The target was a HIT domain-containing protein from Pseudomonadota.

Target sequence: MSPSAWSLHPTLEKDTISIGDLPLSRVLVIKDANYPWLLLVPRRPDAVEIIDLNEIEQAQLTTEINRVARALKEITKPDKLNIAALGNVVPQLHVHIIARRTTDAAWPRPVWGAVPPLAHDPQEVEAFIAALRRKIWLS

Starting antibody Fv, numbered sequentially along each chain: VH: EVQLVQSGAEVKKPGASVKVSCKASGYTFTDNQMHWVRQAPGQGLEWIGGIAPYTGRTVYRRKFQGRVTMTADTSTSTVYMELSSLRSEDTAVYYCARFDPIQPLDVWGQGTLVTVSS VL: DVQVTQSPSSLSASVGDRVTITCRSSQSLFMILLPNALSWYLHKPGKAPQLLIYEGSSRASGVPDRFSGSGSGTDFTLTISSLQPEDFATYYCMQSYMSPVTFGQGTKVEIK

The predicted pose of the binder on its target:
């Protein structure tokens, strides 16, 4: 493998389901049924901060965040979206996009560590992923 | 000082229900989930489930689903756990414990002995 | 469900001994936003359990420095560097990586 080839961090790979690639980012679903929770991971080697991307790449990332966030909002109809980049444990650049409801497990607090993750029902997560793919890539 | 104070020991017959209370003090009650763990005689610790007091949302271990109900009263900073259709194997000490995002189950109540016998 | 398995189930030791207890998880407990979701508890009959170690290796407030945790991912160890009379108890590891939260079977540390 080339030292400059991009690969998904092992912890991200373990704890997510990959649902597809946009021109810059891989789109992932977090394995936690407590929240509809997505990640975007720019496929740039050695990127740990948004400012490691050039201006064209930063604009593309914003476009992709907007596309994925609109799809998530339309599907889940949340009370709020949370969008954040937190890299203290996994330094590979990744952007969280989370649909929040006033009734969810952590409201009004951030979801980080608030409750133990809950396994998805396989049929429910499959349907959710299918709906996301249609909104993000087919519409 | 963070404290969790539980209701007193209970003796029940098979088929009855028990409701154990856990009153919290010394922190903002709605900031943390409250979880319940039990220990039957001669056995290890067994997690039952938890409740988010702010929302009332609950998660139960599957073996207790349908028999356990957890509720919270934010006006009294008290969580309740009700276990129904009691069996002799439900005899145990029941603990409430605060679930903290950084230090899970960091503060425990004193425990409530529930004895189920004919 | 994620299972955690302790070894040994019991041990006998003298005051001053170094004691080690292992905990193995059925899957890695390293999380995206938090390090290892593995905690250790001390439990004596008639008393509430007491948190000793969180995140695999971090000592809880007020816990003596003779208690230490190590390991990452699937394999974790609790070490008591010099056993004291108050340390004779049952020790449990616990994973909070995934619901349901699960405890190890326990390790009873007894006076030799």
């Amino acid at each position: 493998m080339s030292p400059s080839a991009w690969s998904l961090h092992p912890t991200l790979e373990k704890d997510t389901i990959s649902i597809g690639d946009l021109p810059l980012s891989r789109v992932l679903v977090i394995k936690d049924a407590n929240y509809p929770w997505l990640l975007l991971v720019p496929r740039r080697p050695d990127a740990v901060e948004i400012i490691d991307l050039n201006e064209i790449e930063q604009a593309q990332l914003t476009t992709e965040i907007n596309r994925v966030a609109r799809a998530l909002k339309e599907i889940t109809k949340p009370d709020k979206l949370n969008i954040a980049a937190l890299g203290n444990v996994v330094p590979q650049l990744h952007v969280h996009i989370i649909a929040r409801r006033t009734t969810d497990a952590a409201w009004p607090r951030p979801v980080w560590g608030a409750v133990p993750p809950l396994a998805h029902d396989p049929q429910e997560v499959e349907a959710f992923i299918a709906a996301l793919r249609r909104k993000i890539w087919l519409s | 000082e963070v404290q969790l104070v539980q209701s007193g020991a209970e003796v029940k017959k098979p088929g009855a229900s028990v409701k154990v209370s856990c009153k919290a003090s010394g922190y903002t009650f709605t900031d943390n989930q409250m979880h319940w763990v039990r220990q039957a005689p001669g056995q290890g610790l067994e997690w039952i489930g938890g409740i988010a007091p702010y929302t009332g949302r609950t998660v139960y271990r599957r073996k207790f689903q349908g028999r356990v109900t957890m509720t919270a009263d934010t006006s009294t900073s008290t969580v309740y756990m009700e276990l129904s259709s009691l069996r002799s194997e439900d005899t145990a000490v029941y603990y409430c414990a605060r679930f903290d995002p950084i230090q899970p189950l960091d503060v425990w109540g004193q425990g409530t002995l529930v004895t189920v016998s004919s | 469900d994620v299972q955690v398995t302790q070894s040994p189930s019991s041990l006998s030791a003298s005051v001053g001994d170094r004691v080690t207890i292992t905990c193995r998880s059925s899957q890695s407990l390293f999380m995206i936003l938090l390090p290892n979701a593995l905690s250790w508890y001390l439990h004596k009959p008639g008393k509430a359990p007491q948190l000793l170690i969180y995140e695999g290796s971090s000592r809880a407030s007020g816990v003596p420095d003779r208690f230490s945790g190590s390991g990452s991912g699937t394999d974790f160890t609790l070490t008591i560097s010099s056993l004291q009379p108050e340390d004779f108890a049952t020790y449990y590891c616990m994973q909070s990586y995934m619901s349901p939260v699960t405890f190890g079977q326990g390790t009873k540390v007894e006076i030799k």

All structures and binding effects here were computed rather than measured, and may be mistaken.

## Candidate 1: L:Leu33Glu

Leucine gave way to glutamate in CDR-L1 (L: and H: mark the antibody's light and heavy chains, and target residues have no prefix). The starting design had no reliable placement on the target, so the leucine's contacts were unknown.

Predicted binding was greatly improved, and this became the template, the design on which further mutations were made. L:Glu33 hydrogen-bonded to His94, His96 and the Gly87 backbone, and lay against Leu86, His96 and Trp112. The site probably suited a carboxylate, which can accept hydrogen bonds from histidines and backbone amides as leucine cannot.

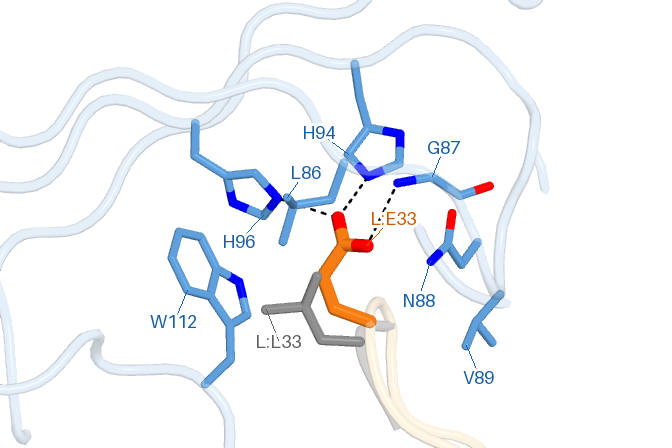
L:Leu33Glu is shown near Gly87, His94, His96 and Trp112, with the old side chain gray, the new one orange and target residues blue. Each close-up shows one of several predicted models, with close polar atoms joined by dashes; the text goes by what most predictions agree on, which may be fewer bonds.

## Candidate 2: L:Glu33Asp

This mutation kept the charge but removed one methylene from the glutamate that touched Leu86, Gly87, both histidines and Trp112.

The candidate was expected to be a far weaker binder, so glutamate stayed. With no dependable pose, there were no new contacts to inspect. Aspartate may have been too short to reach all of those partners at once.

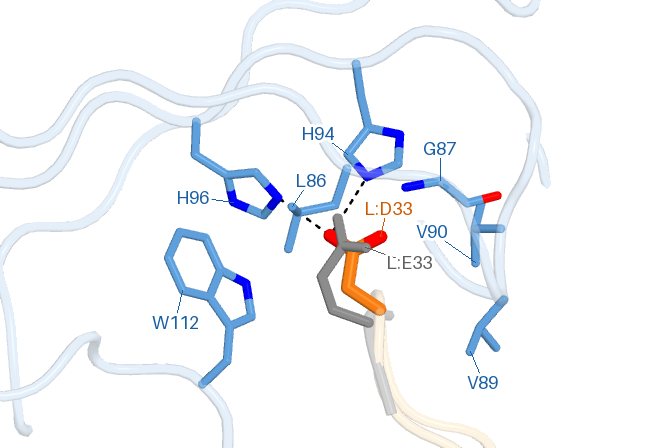
L:Glu33Asp is shown with Leu86, Gly87, His94, His96 and Trp112.

## Candidate 3: L:Ile32Glu + L:Tyr97Phe

In CDR-L1, L:Ile32 had rested against Leu12, Asp15 and His94. In CDR-L3, L:Tyr97 had hydrogen-bonded to Lys14 and Asp15 and also leaned on the latter.

The pair was predicted to be very harmful and was dropped. The antibody could no longer be placed with confidence. A glutamate near Asp15 could have repelled it, while phenylalanine lacked tyrosine's hydrogen-bonding hydroxyl. Either mutation, or both, might have been responsible.

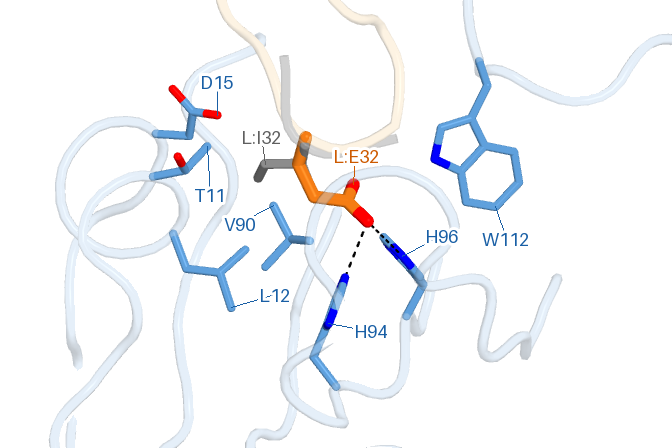
L:Ile32Glu is shown among Thr11, Leu12, Asp15 and His94.

## Candidate 4: H:Phe99Trp

Tryptophan replaced a CDR-H3 phenylalanine that had lain along Ala114, Val115 and Pro116.

This mutation was predicted to stabilize the complex and joined the template. The tryptophan kept the Pro116 contact and hydrogen-bonded to the Gly113 backbone. Elsewhere, H:Gln33 gained a hydrogen bond to the Ala105 backbone and H:Arg57 met Asp104, while H:Pro101 lost touch with Ala114. The likely advantage was the indole NH, which supplied a donor while keeping an aromatic face for the proline.

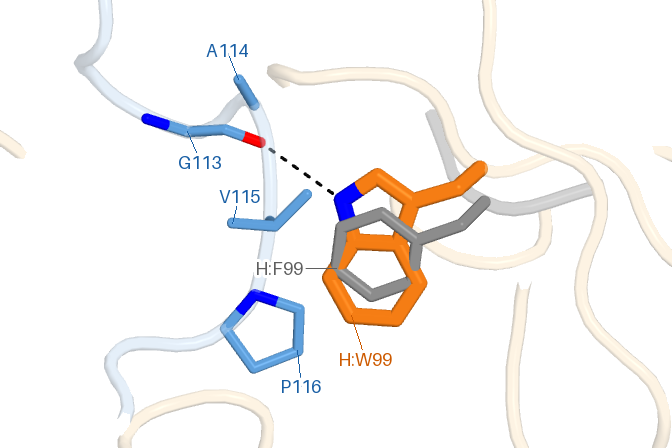
H:Phe99Trp is shown beside Gly113, Ala114, Val115 and Pro116.

## Candidate 5: L:Met98Phe

A CDR-L3 methionine that had only grazed Pro116 and Pro117 became phenylalanine.

By the model, this candidate was far less likely to bind, and the template stood. No trustworthy pose emerged, so contacts could not explain the loss. One possibility was that a rigid ring fitted poorly where a flexible chain had been, disturbing the loop that carried L:Tyr97.

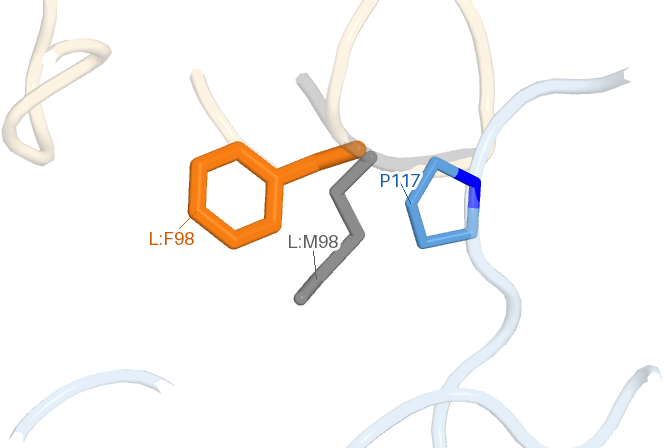
L:Met98Phe is shown near Pro117, with the variant overlaid on the template's pose.

## Candidate 6: H:Gln33Ala + L:Ser99Ala

Two polar side chains were trimmed to methyl groups. H:Gln33, in CDR-H1, had hydrogen-bonded to the Ala105 backbone and touched Val115. L:Ser99, in CDR-L3, had shared a backbone-to-backbone hydrogen bond with Pro117.

Predicted binding was improved, and both mutations were carried forward. H:Ala33 only brushed Ala114 and Val115, and L:Ala99 kept the Pro117 bond, which needed no hydroxyl. H:Thr55 now rested on Asp104 and hydrogen-bonded to its backbone, while H:Arg57 lost its contact there. Less bulk may have let CDR-H2 settle differently, but neither alanine could be credited alone.

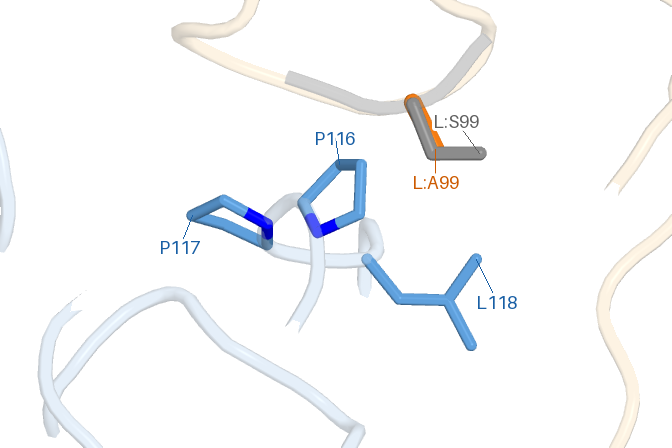
L:Ser99Ala is shown alongside Pro116, Pro117 and Leu118.

## Candidate 7: H:Arg57Gln + H:Pro101His

The CDR-H2 arginine had hydrogen-bonded to the Thr103 backbone and lain against Ala105. The CDR-H3 proline had touched Gly113.

Together the mutations were predicted to be harmless but of no clear benefit, so the template was kept. H:Gln57 still touched Ala105 and bonded to its backbone instead of Thr103's. H:His101 reached Gly113 and Ala114, and L:Leu34 settled against Trp112. Exchanging one backbone partner for another was plausibly an even trade, although opposing effects of the two mutations could also have cancelled.

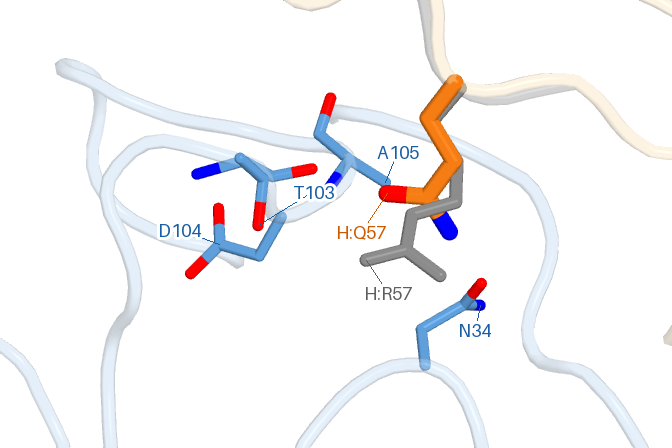
H:Arg57Gln is shown with Thr103, Asp104 and Ala105.

## Candidate 8: H:Ala33Asn + L:Leu34Phe

Both mutations enlarged residues with only glancing contacts: H:Ala33 with Ala114 and Val115, and L:Leu34, in CDR-L1, with Val89, Trp112 and Gly113.

Predicted binding was essentially unchanged, and neither was adopted. The asparagine hydrogen-bonded to Arg109 and the Ala114 backbone, and the phenylalanine pressed against Trp112 and Gly113. H:Arg57 replaced H:Thr55 in packing against Asp104. The new contacts may only have repaid the cost of shedding water and rearranging the loops.

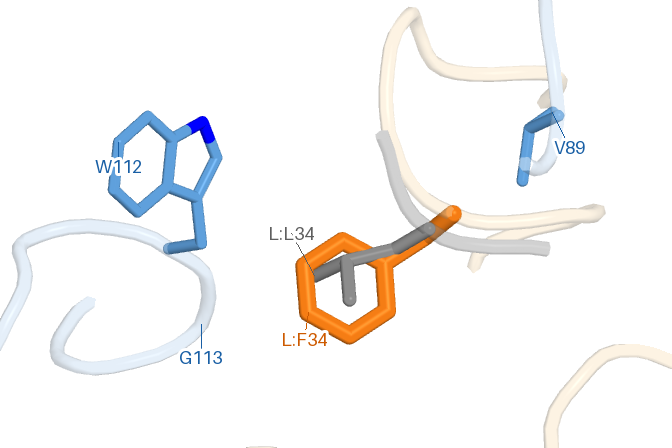
L:Leu34Phe is shown next to Val89, Trp112 and Gly113.

## Candidate 9: L:Val101Leu

This mutation added one carbon to a CDR-L3 valine that had sat against Pro116.

It was predicted to destabilize the complex, so valine remained. Leucine still touched Pro116, and H:Trp99 even gained a contact with Val115 and a hydrogen bond to the Ala114 backbone. The contacts therefore did not account for the result. The longer, differently branched side chain may have strained the fit around Pro116.

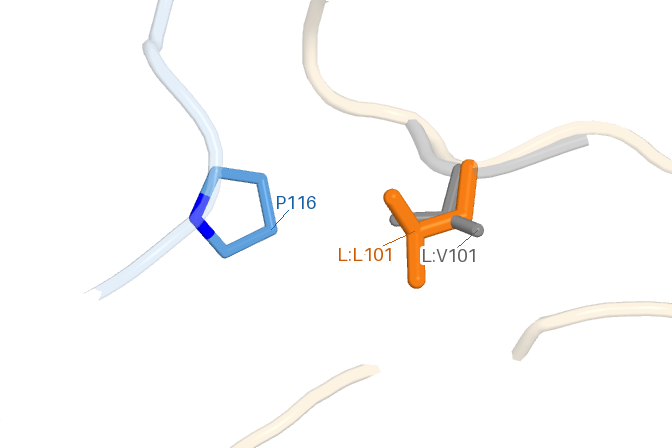
L:Val101Leu is shown beside Pro116.

## Candidate 10: L:Met31Gln + L:Glu33Asp

Two CDR-L1 residues changed together. L:Met31 had rested on Pro117, while L:Glu33 had bonded to Gly87 and the two histidines and touched Leu86 and Trp112.

The result was expected to be a weaker binder and was set aside. L:Gln31 left Pro117 and merely skimmed Thr11, Asp15, Val89 and Val90. L:Asp33 kept the hydrogen bonds and the Leu86 contact but no longer packed against His96 or Trp112. L:Ile32 gained a backbone-to-backbone bond with Val90, and L:Leu34 moved against Trp112. Lost packing at either mutated position could have outweighed those gains.

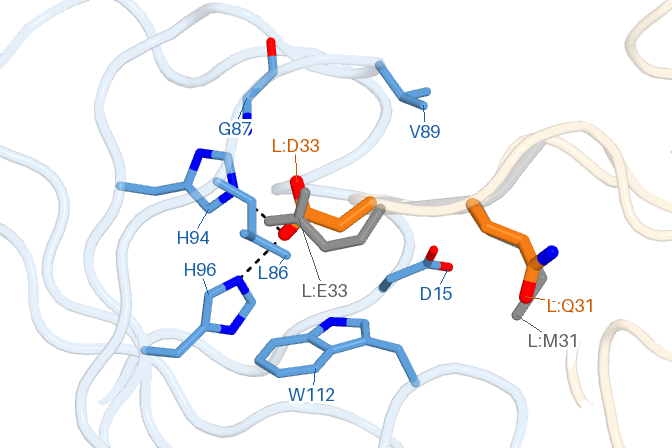
L:Met31Gln + L:Glu33Asp is shown with Asp15, Leu86, Gly87, His94, His96 and Trp112.

## Candidate 11: L:Ile32Phe

An aromatic ring replaced the isoleucine that had nestled against Leu12, Asp15 and His94.

Predicted binding was sharply reduced, and the template kept isoleucine. Yet phenylalanine retained those partners and added Thr11, Ile30, Leu39, Val90 and His96. Its backbone hydrogen-bonded to Asp15 and Val90, and L:Glu33 gained packing against His94. These contacts offered no direct explanation, though so many neighbors might have reflected crowding rather than a good fit.

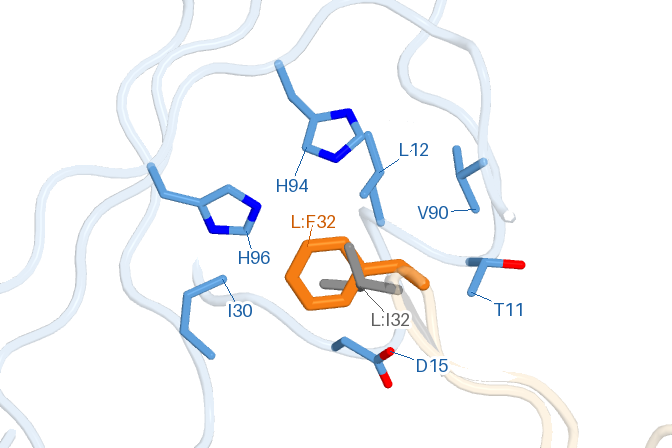
L:Ile32Phe is shown among Thr11, Leu12, Asp15, Ile30, Val90, His94 and His96.

## Candidate 12: L:Glu33Asp

Aspartate was tried alone again, now on the template from candidate 6. There, glutamate had packed against Leu86, His96 and Trp112 and bonded to Gly87 and both histidines.

The mutation was predicted to be harmful, though by a smaller margin than in candidate 2, and was not kept. Aspartate held the histidine bonds and the Leu86 contact, but lost the Gly87 bond and the packing against His96 and Trp112. L:Leu34 gained contact with Trp112, and H:Thr55 stopped packing against Asp104. Shortening this side chain was thus costly even without L:Met31Gln, which suggested that reach mattered as well as charge.

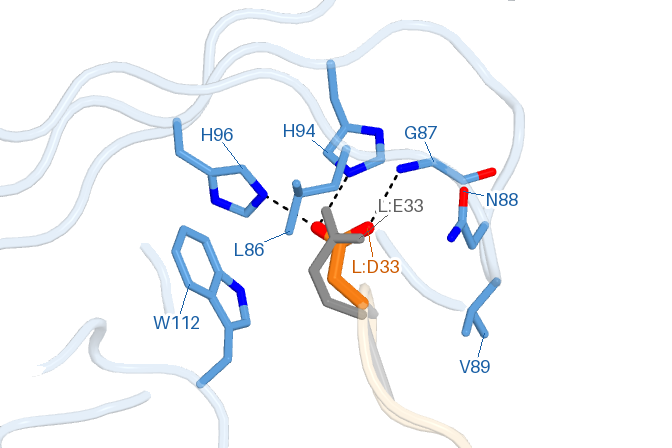
L:Glu33Asp is shown near Leu86, Gly87, Asn88, His94, His96 and Trp112.

## Candidate 13: H:Thr55Asn

Asparagine replaced the CDR-H2 threonine that had touched Thr103 and Asp104 and hydrogen-bonded to the Asp104 backbone.

The model made this candidate about as likely to bind as the template, which stayed in place. Asparagine bonded to the backbones of Thr102, Thr103 and Asp104, but packed only against Thr103. Extra hydrogen bonds on this loop probably gained little over those that water could provide.

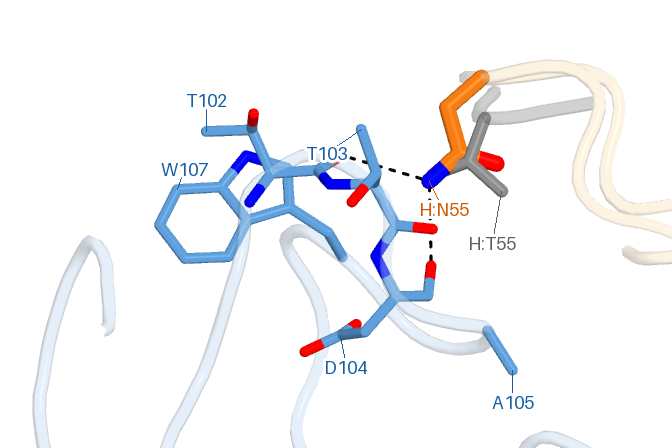
H:Thr55Asn is shown alongside Thr102, Thr103 and Asp104.

## Candidate 14: H:Asp31Gly

This mutation removed a CDR-H1 side chain that had lain against Arg109 and formed a salt bridge with it. The residue's backbone had also hydrogen-bonded to that arginine.

The change was predicted to be roughly neutral and was not carried forward. Only the backbone bond survived. The salt bridge apparently contributed little overall, as is common for ion pairs accessible to water.

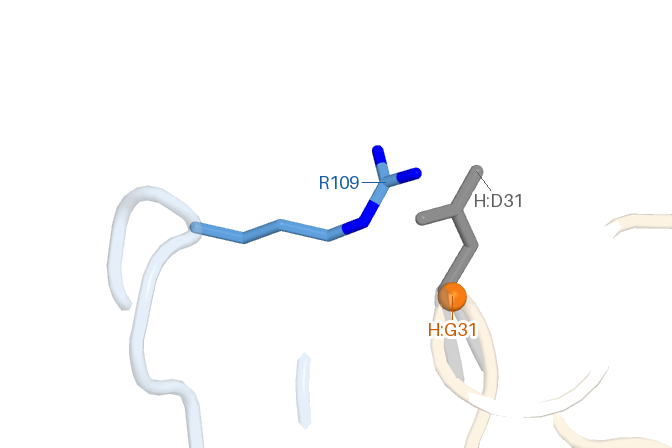
H:Asp31Gly is shown next to Arg109.

## Candidate 15: L:Glu33Pro

Proline replaced the glutamate that had linked Gly87, His94 and His96 while lying against Leu86 and Trp112.

This was predicted to destabilize the complex severely, and the template was retained. Proline touched only Trp112. L:Ile32 left His94 for Val89 and Val90 and gained a backbone hydrogen bond to Asp15, while L:Met31 lost Pro117 and L:Tyr97 no longer packed against Asp15. Losing the carboxylate probably removed the loop's anchor, and proline's restricted backbone may have displaced its neighbors.

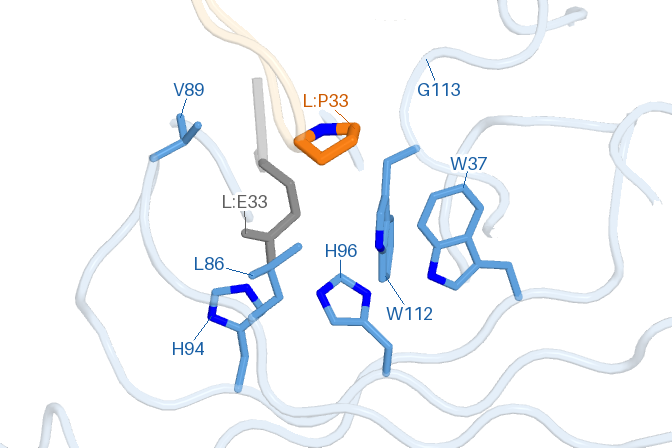
L:Glu33Pro is shown with Leu86, His94, His96 and Trp112.

## The final design and the target's preferences

Candidate 6 was the best design overall, carrying L:Leu33Glu + H:Phe99Trp + H:Gln33Ala + L:Ser99Ala. It was expected to be a far stronger binder than the start, and its interface was modelled with confidence.

Final sequence: VH: EVQLVQSGAEVKKPGASVKVSCKASGYTFTDNAMHWVRQAPGQGLEWIGGIAPYTGRTVYRRKFQGRVTMTADTSTSTVYMELSSLRSEDTAVYYCARWDPIQPLDVWGQGTLVTVSS VL: DVQVTQSPSSLSASVGDRVTITCRSSQSLFMIELPNALSWYLHKPGKAPQLLIYEGSSRASGVPDRFSGSGSGTDFTLTISSLQPEDFATYYCMQSYMAPVTFGQGTKVEIK

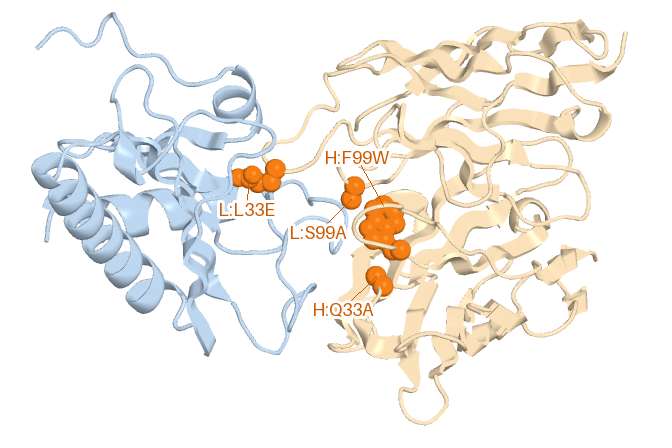
The whole final complex is shown with the target pale blue, the binder pale orange and the side chains that differ from the start as orange spheres.

Above all, the predictions favored glutamate at L:33, with a carboxylate for His94, His96 and the Gly87 backbone and enough length to reach Trp112. Around it, the preferred design placed the aliphatic L:Ile32 against Leu12 and His94, and L:Tyr97 within hydrogen-bonding reach of Lys14 and Asp15.

Along Gly113 to Pro117, they favored nonpolar packing combined with hydrogen bonds to the target's backbone. That meant an aromatic donor at H:Trp99 and the compact L:Val101, with L:Met31 and the backbone of L:Ala99 meeting Pro117. The alanines at H:33 and L:99 were favored as a pair. Heavy-chain contacts with Thr102 to Arg109 looked more forgiving, tolerating other polar residues at H:55 and H:57 and the loss of the salt bridge at H:31.

The predictions argued against leucine, aspartate or proline at L:33, phenylalanine at L:32 or L:98, leucine at L:101, and the combination L:Ile32Glu + L:Tyr97Phe. Side-chain length and shape appeared to be better guides to predicted binding than the number of residues touched.